Scientist: The target is phosphoglucosamine mutase from a bioreactor metagenome, possibly just one domain of it.

Target sequence: MSAISILGVVAESKKRLSKLAARIPQYPQVLVNVIVENEKKADAMADGELGALTREIETKLGKNGRVLIRASGTEPLVRIMLEGQDEKEILDQALSLAHIIVRKYNGKIRT

Starting nanobody, numbered sequentially along the chain: EVQLVESGGGVVQPGGSLRLSCVASRIDFASRAMAWYRQTPGNQRDWLATILSSGDTAYADSVKGRFTVSRDNAKNTVYLQMNSLRPEDTALYYCRDLFRGYWGQGTLVTVSS

Here is the predicted structure of the unmutated complex.
């Protein structure tokens, strides 16, 4: 009445751990830089239209992505970074955010 | 191999109009954000306009109101309609696939009286 060996249980557990590690996703990232005059950066970062679209995109991405928008401390630009599973979709989303800054703050896309 | 081929450049008088075309091959054009740039000798390429796969557009301030970007996905083509042309618009014009960063070879526009 020998139990199935403890070695077999350990081997199956190691196999599961390896599968879990391989399933940690490396999500694509996109970065869009928008050149913006330094005196307009604060207004761009506080823009209500930009904020609303950011929240909409975050809702669509859920836990499978994120949006990060930051004004550069050293350069006259705003950086838009998106992370998500569909690289083409997150590029279009990043460019949609960039377009708000272009329209309202005379931004120039630098890619 | 991916190709972006610009055409429609030429010589035009100030105040005139031109329509540039860029035909894309070997890419999934309908899914691509496309852009137009221009370059004068000794300078970096300047961004002019972007059109997203959704059709959303944006323009550099220097061309807003004079230039219009559009696309025809059935023809794998992006267009730049240029109106009210000025001597300062003289440049080599490029289209670009923003997803992979591909560039065309460029088409020359000369605005001269």
């Amino acid at each position: 009445m020998s139990a199935i060996s403890i070695l077999g249980v350990v081997a199956e557990s190691k196999k599961r751990l390896s599968k879990l590690a391989a399933r940690i996703p490396q999500y694509p990232q996109v970065l869009v830089n928008v050149i913006v005059e330094n005196e307009k950066k604060a207004d761009a970062m506080a823009d209500g239209e930009l904020g609303a679209l950011t929240r909409e995109i975050e809702t669509k991405l859920g836990k499978n992505g994120r949006v990060l928008i930051r004004a550069s401390g050293t350069e006259p630009l705003v950086r838009i970074m998106l992370e998500g599973q569909d690289e083409k979709e997150i590029l279009d989303q990043a460019l949609s955010l960039a377009h708000i800054i272009v329209r309202k703050y005379n931004g120039k896309i630098r890619t | 191999e991916v190709q972006l081929v610009e055409s429609g450049g030429g010589v035009v008088q100030p105040g005139g109009s031109l329509r540039l075309s860029c035909v894309a091959s070997r890419i999934d054009f309908a899914s691509r954000a496309m852009a137009w740039y221009r370059q004068t000798p000794g300078n970096q390429r300047d961004w002019l306009a972007t059109i997203l796969s959704s059709g959303d557009t944006a323009y550099a301030d220097s061309v807003k109101g004079r230039f219009t970007v559009s696309r025809d996905n059935a023809k794998n083509t992006v267009y730049l309609q240029m109106n009210s042309l000025r001597p300062e618009d003289t440049a080599l014009y490029y289209c670009r696939d923003l997803f992979r960063g591909y560039w065309g070879q460029g088409t020359l526009v000369t605005v001269s009286s």

Colleague: All the structures and effects we discuss are model predictions, untested by experiment.

Scientist: What is the expected effect of Phe99Trp, in the binder's CDR3?

Colleague: It is expected to diminish binding greatly. Phe99 rests against the target's Glu87, Lys88 and Leu91, whereas the tryptophan variant has no reliable placement on the target. The larger double ring probably doesn't fit against that stretch of helix.

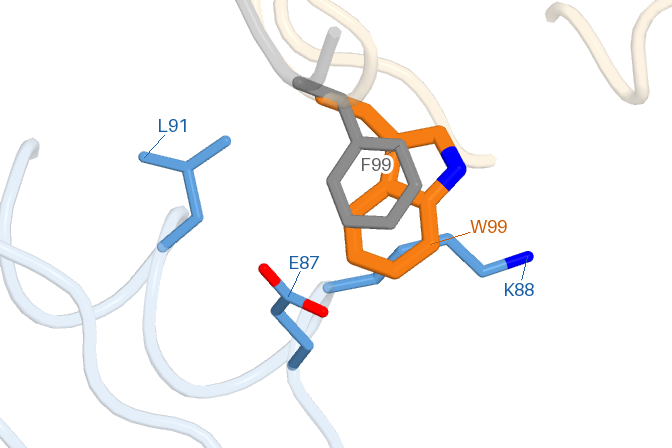
Phe99Trp beside the target's Glu87, Lys88 and Leu91, with the old side chain gray, the new one orange and target residues blue. Dashes in these pictures mark polar contacts in a single prediction; the text goes by what most predictions agree on, which may be fewer bonds.

Scientist: How does Ala30Arg + Leu52Ser change binding?

Colleague: It sharply erodes predicted binding, and no convincing complex forms. Ala30, in CDR1, has no stable contact to lose, but Leu52, in CDR2, lies against the target's Leu95, Ser96 and His99. Serine may offer too little nonpolar surface there, though the arginine could also be responsible.

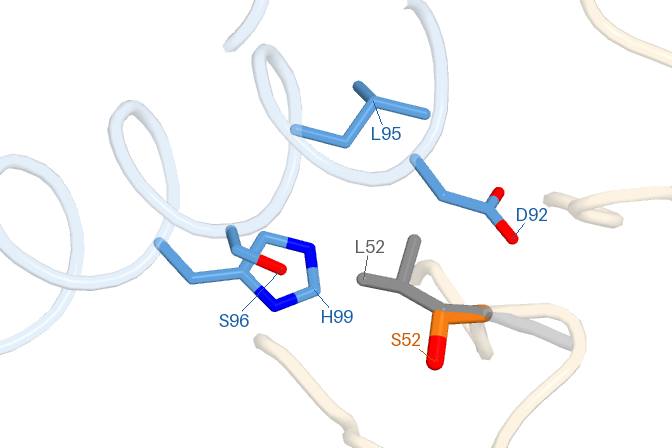
Leu52Ser, overlaid on the earlier design's pose, near the target's Asp92, Leu95, Ser96 and His99.

Scientist: Does Thr50Leu + Asp56Lys, both in CDR2, outperform the template, our best design so far?

Colleague: No, it is predicted to underperform badly. Thr50 packs against the target's His99 and Asp56 hydrogen-bonds to it, while the variant finds no dependable binding position. Leucine could crowd the histidine, or lysine could be repelled by the target's nearby Arg103.

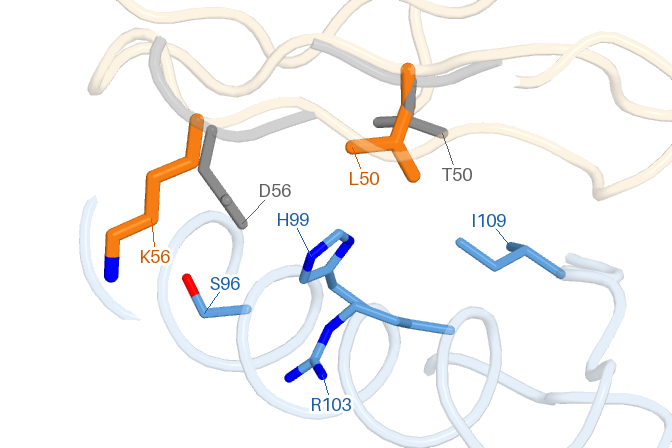
Thr50Leu + Asp56Lys with the target's Ser96, His99, Arg103 and Ile109.

Scientist: Is binding better after Leu52Trp?

Colleague: It's far worse in the model. Leucine's fit against the target's Leu95, Ser96 and His99 gives way to an uncertain placement. I infer that this part of CDR2 sits too close to the helix to take so bulky a ring.

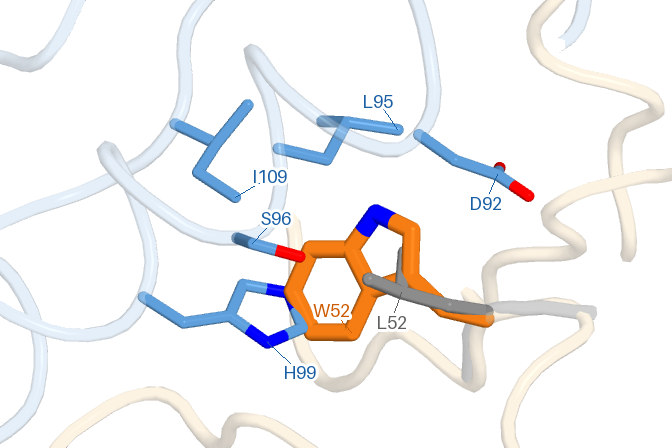
Leu52Trp, overlaid on the earlier design's pose, with the target's Asp92, Leu95, Ser96, His99 and Ile109.

Scientist: What should I expect from Leu52Thr?

Colleague: It is expected to enhance binding, and it becomes the template. Threonine keeps only the contact with the target's Leu95, but its neighbors gain: Thr50 reaches Leu95, the Ser53 backbone hydrogen-bonds to the target's Asp92, and Asp56 forms a salt bridge with the target's Arg103. A shorter side chain may let CDR2 settle closer, while retaining a methyl group that serine lacks.

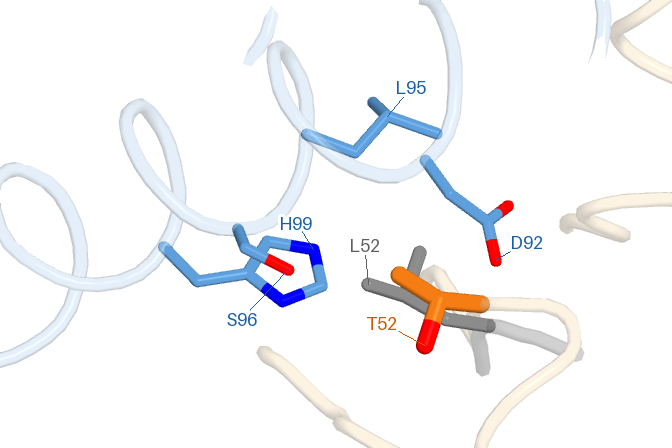
Leu52Thr with the target's Asp92, Leu95, Ser96 and His99.

Scientist: What does Phe99Leu do to binding?

Colleague: It boosts predicted binding, so it is carried forward. In the current template, Phe99 contacts only the target's Glu87 and Lys88. Leucine reaches Leu91 as well, and the binder's Arg100 gains a salt bridge to Glu87. Given the tryptophan result, a compact hydrophobic side chain seems to suit this spot better than a ring.

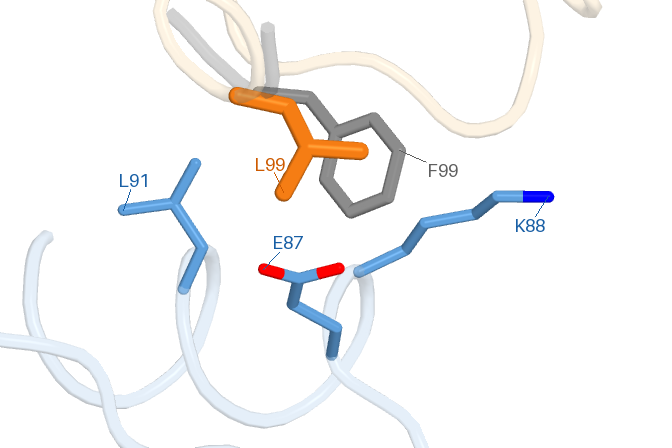
Phe99Leu with the target's Glu87, Lys88 and Leu91.

Scientist: Does Leu98Val, next door in CDR3, beat the template?

Colleague: No, the prediction is that it underperforms. Leu98 leans on the target's Leu95, while the shorter valine meets Leu91 instead. In CDR1, Arg32 now packs against the target's Lys88, and Asp28 loses its salt bridge to that lysine. Leucine's reach appears to matter.

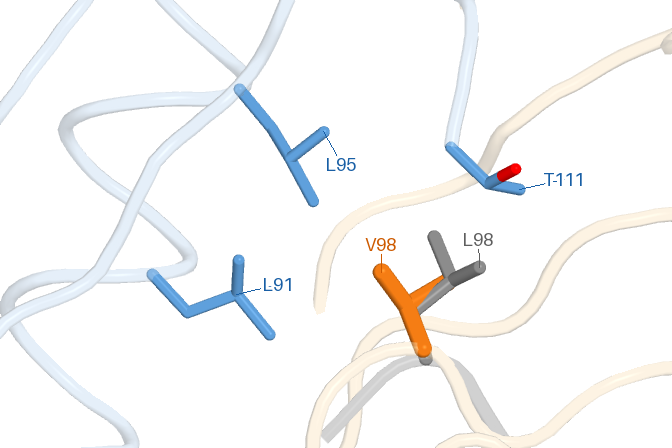
Leu98Val with the target's Leu91, Leu95 and Thr111.

Scientist: Is binding better after Ser31Asp + Thr50Ile, or not?

Colleague: It's predicted to be much worse, with no credible docked arrangement. Ser31, in CDR1, sits against the target's Lys88, and Thr50 against its Leu95 and His99. Aspartate looks a reasonable partner for lysine, so I suspect isoleucine's added bulk, but the pair can't be separated.

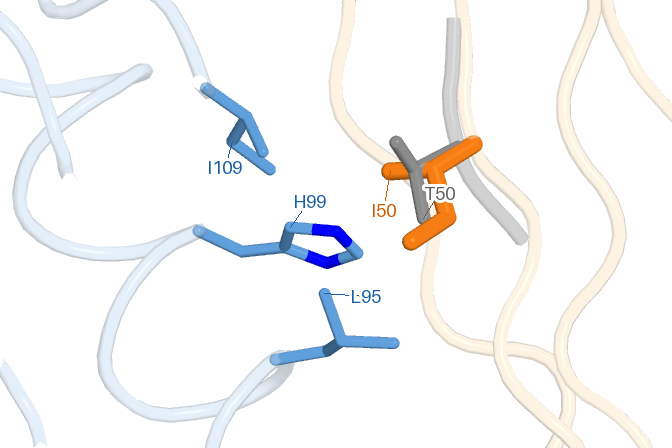
Thr50Ile, overlaid on the earlier design's pose, with the target's Leu95, His99 and Ile109.

Scientist: What is the expected effect of Asp56Thr?

Colleague: It should diminish binding greatly, by the prediction. Aspartate hydrogen-bonds to the target's His99 and pairs with its Arg103, while threonine only grazes His99. The binder's Ala33 gains contact with the target's Leu91, but the Thr57 backbone loses a hydrogen bond to Arg103, and Ala58 leaves the target's Val102. Threonine's hydroxyl probably can't reach far enough to anchor this end of CDR2.

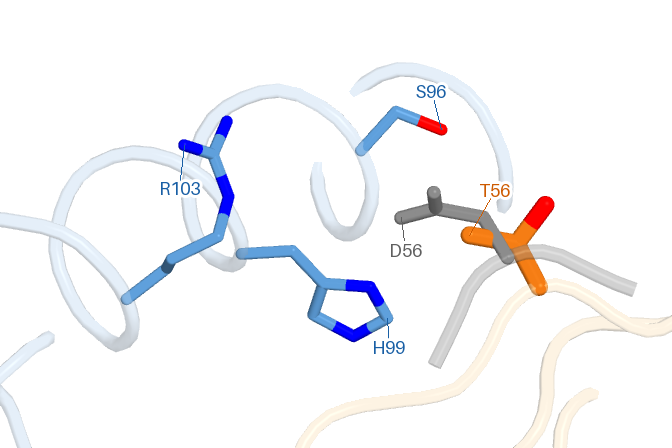
Asp56Thr with the target's Ser96, His99 and Arg103.

Scientist: How does Ala33Pro + Ser54Gly change things?

Colleague: It severely erodes computed binding. In CDR1, proline turns alanine's glancing contacts into real packing on the target's Leu91 and Leu95. In CDR2, glycine only skims the target's Asp92, as serine does. However, Thr52 comes off Leu95, and the framework's Asp61 leaves the target's Asn106. Both mutations alter backbone flexibility, so either might unsettle the wider fit.

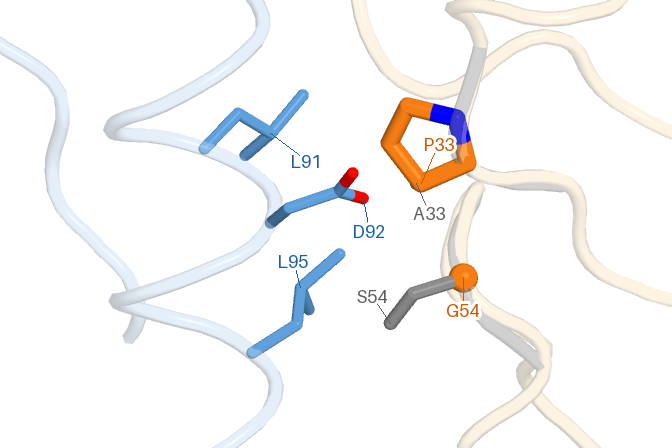
Ala33Pro + Ser54Gly with the target's Leu91, Asp92 and Leu95.

Scientist: Does Asp56Asn + Tyr59Asp, both in CDR2, outperform the template?

Colleague: Yes, it is predicted to, and it becomes the new template. Asparagine gives up the salt bridge to the target's Arg103 but keeps the hydrogen bond to its His99. Position 59 only brushes the target's Val102 before and after, and Ala33 gains packing on its Leu91. Set beside Asp56Thr, this suggests the hydrogen bond matters more than the charge. The contacts don't show which mutation brings the gain.

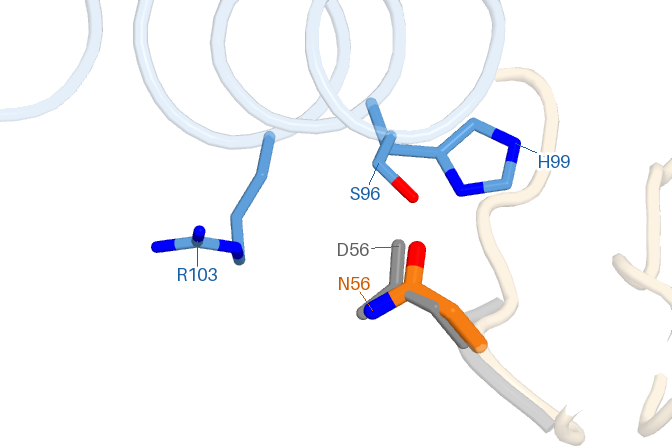
Asp56Asn with the target's Ser96, His99 and Arg103.

Scientist: Is binding better after Arg96Gly, at the base of CDR3?

Colleague: It's far worse in the prediction, and the binder has no trustworthy placement. Arg96 makes only slight contact with the target's Thr111, which doesn't explain such a drop. Perhaps it supports the shape of CDR3, which glycine would loosen.

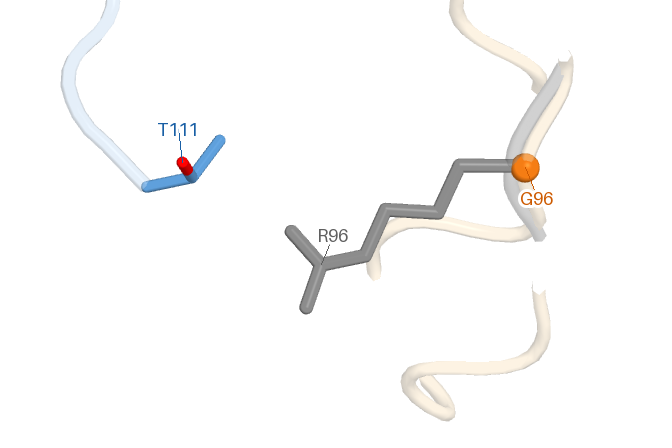
Arg96Gly, overlaid on the earlier design's pose, with the target's Thr111.

Scientist: What effect is expected from Thr50Asn + Asp59Glu?

Colleague: It is expected to diminish binding. Asn50 still packs on the target's His99 and adds a hydrogen bond to it, but loses threonine's contact with Leu95. Glu59 stays marginal to the target's Val102, and the binder's Asp61 lets go of the target's Asn106. The new polar bond may not repay the lost packing, though either mutation could contribute.

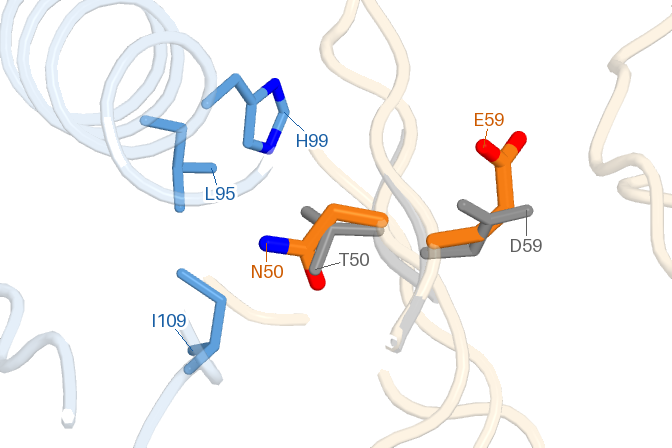
Thr50Asn + Asp59Glu with the target's Leu95, His99 and Ile109.

Scientist: What does Ala58Pro + Asp59Tyr do?

Colleague: It heavily erodes modelled binding, leaving no well-defined complex. Ala58 nestles against the target's His99 and Val102, while Asp59 hardly meets Val102. Earlier templates accommodate Tyr59, so I suspect proline, which removes a backbone NH and can distort a strand, but it isn't tried alone.

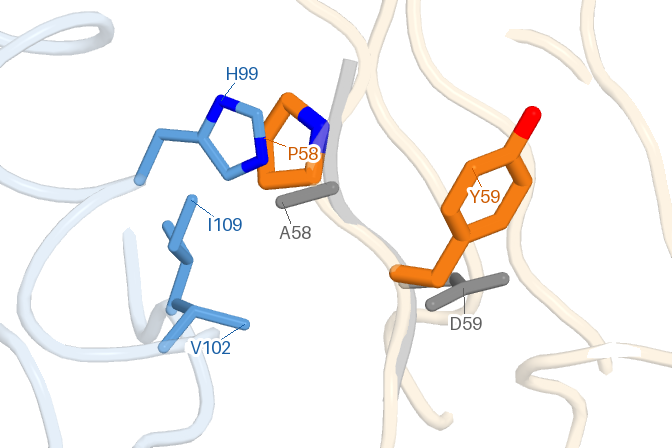
Ala58Pro + Asp59Tyr with the target's His99, Val102 and Ile109.

Scientist: Does Arg96Ser + Leu98Thr do better than the template?

Colleague: No, it is predicted to fall far short. The binder docks differently, and neither new CDR3 residue holds a lasting contact. Leu98's packing on the target's Leu95 is gone, as is Arg96's light touch on its Thr111. Shortening either position alone also hurts, so both may contribute.

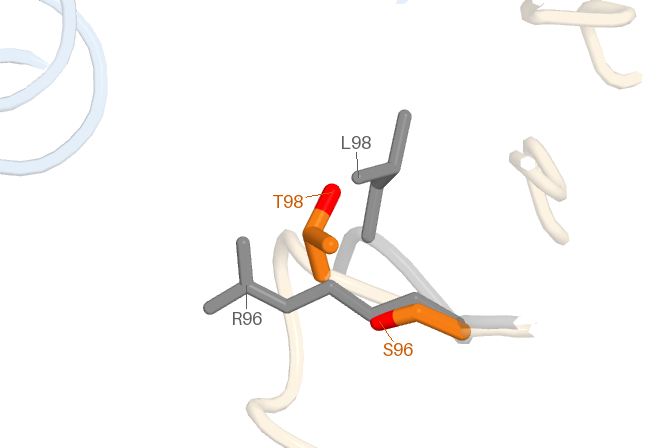
Arg96Ser + Leu98Thr, with the old binder overlaid on the new pose and no target residue near enough to draw.

Scientist: Is binding better after Arg100Lys, in CDR3?

Colleague: Not better; it's about unchanged in the model, and the template keeps arginine. Both side chains form a salt bridge with the target's Glu87, so either long, positive residue seems to serve.

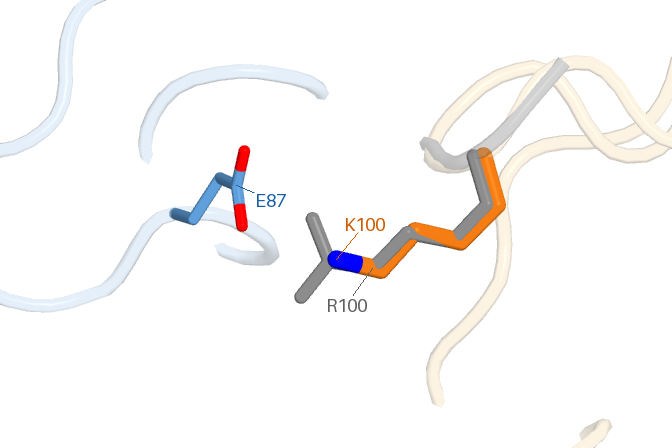
Arg100Lys with the target's Glu87.

Scientist: What is the expected effect of Ala33Arg?

Colleague: It is expected to diminish binding greatly. Ala33 tucks against the target's Leu91, and with arginine no firm placement emerges. A long, charged side chain probably has no room in this nonpolar spot.

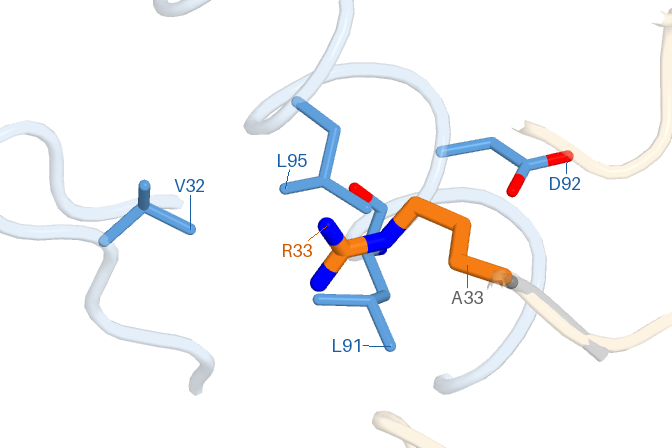
Ala33Arg, overlaid on the earlier design's pose, with the target's Val32, Leu91, Asp92 and Leu95.

Scientist: Which design comes out best overall?

Colleague: The one carrying Leu52Thr + Asp56Asn + Tyr59Asp + Phe99Leu. It is predicted to bind far better than the start, with a confidently modelled interface.

Its sequence is: EVQLVESGGGVVQPGGSLRLSCVASRIDFASRAMAWYRQTPGNQRDWLATITSSGNTADADSVKGRFTVSRDNAKNTVYLQMNSLRPEDTALYYCRDLLRGYWGQGTLVTVSS

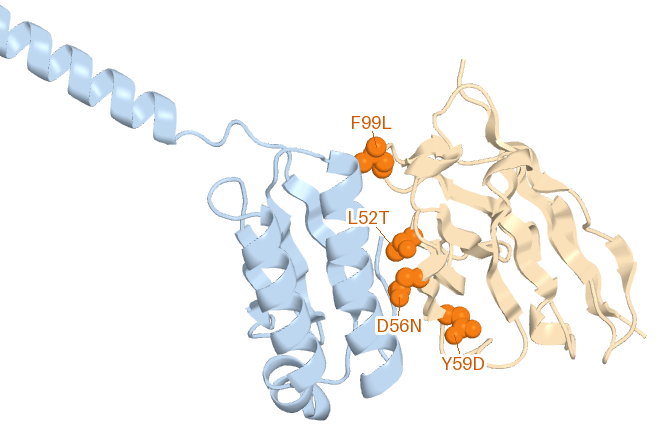
The whole final complex, with the target pale blue, the binder pale orange and side chains that differ from the start as orange spheres.

Scientist: So what does this target want from a binder?

Colleague: The predictions favor close packing along the target's helix from Glu87 to Arg103. In CDR3, that means leucine at 98 against Leu95, leucine at 99 against Glu87, Lys88 and Leu91, and a positive charge at 100 for Glu87. In CDR1, the small Ser31 and Ala33 meet Lys88 and Leu91.

In CDR2, they favor compact threonines at 50 and 52 against Leu95, Ser53 hydrogen-bonding to Asp92, asparagine or aspartate at 56 bonding to His99, and Ala58 against His99 and Val102. The framework extends the interface, with Trp47 on the target's Val102, Lys108 and Ile109, Tyr37 on its Thr111, and Asp61 on its Asn106.

They disfavor bulky side chains at binder positions 33, 52 and 99, shortening Leu98, replacing Arg96 with a small residue, and losing the hydrogen bond from position 56. Prolines at 33 or 58 and larger residues at 50 also look risky, though those appear only in paired mutations.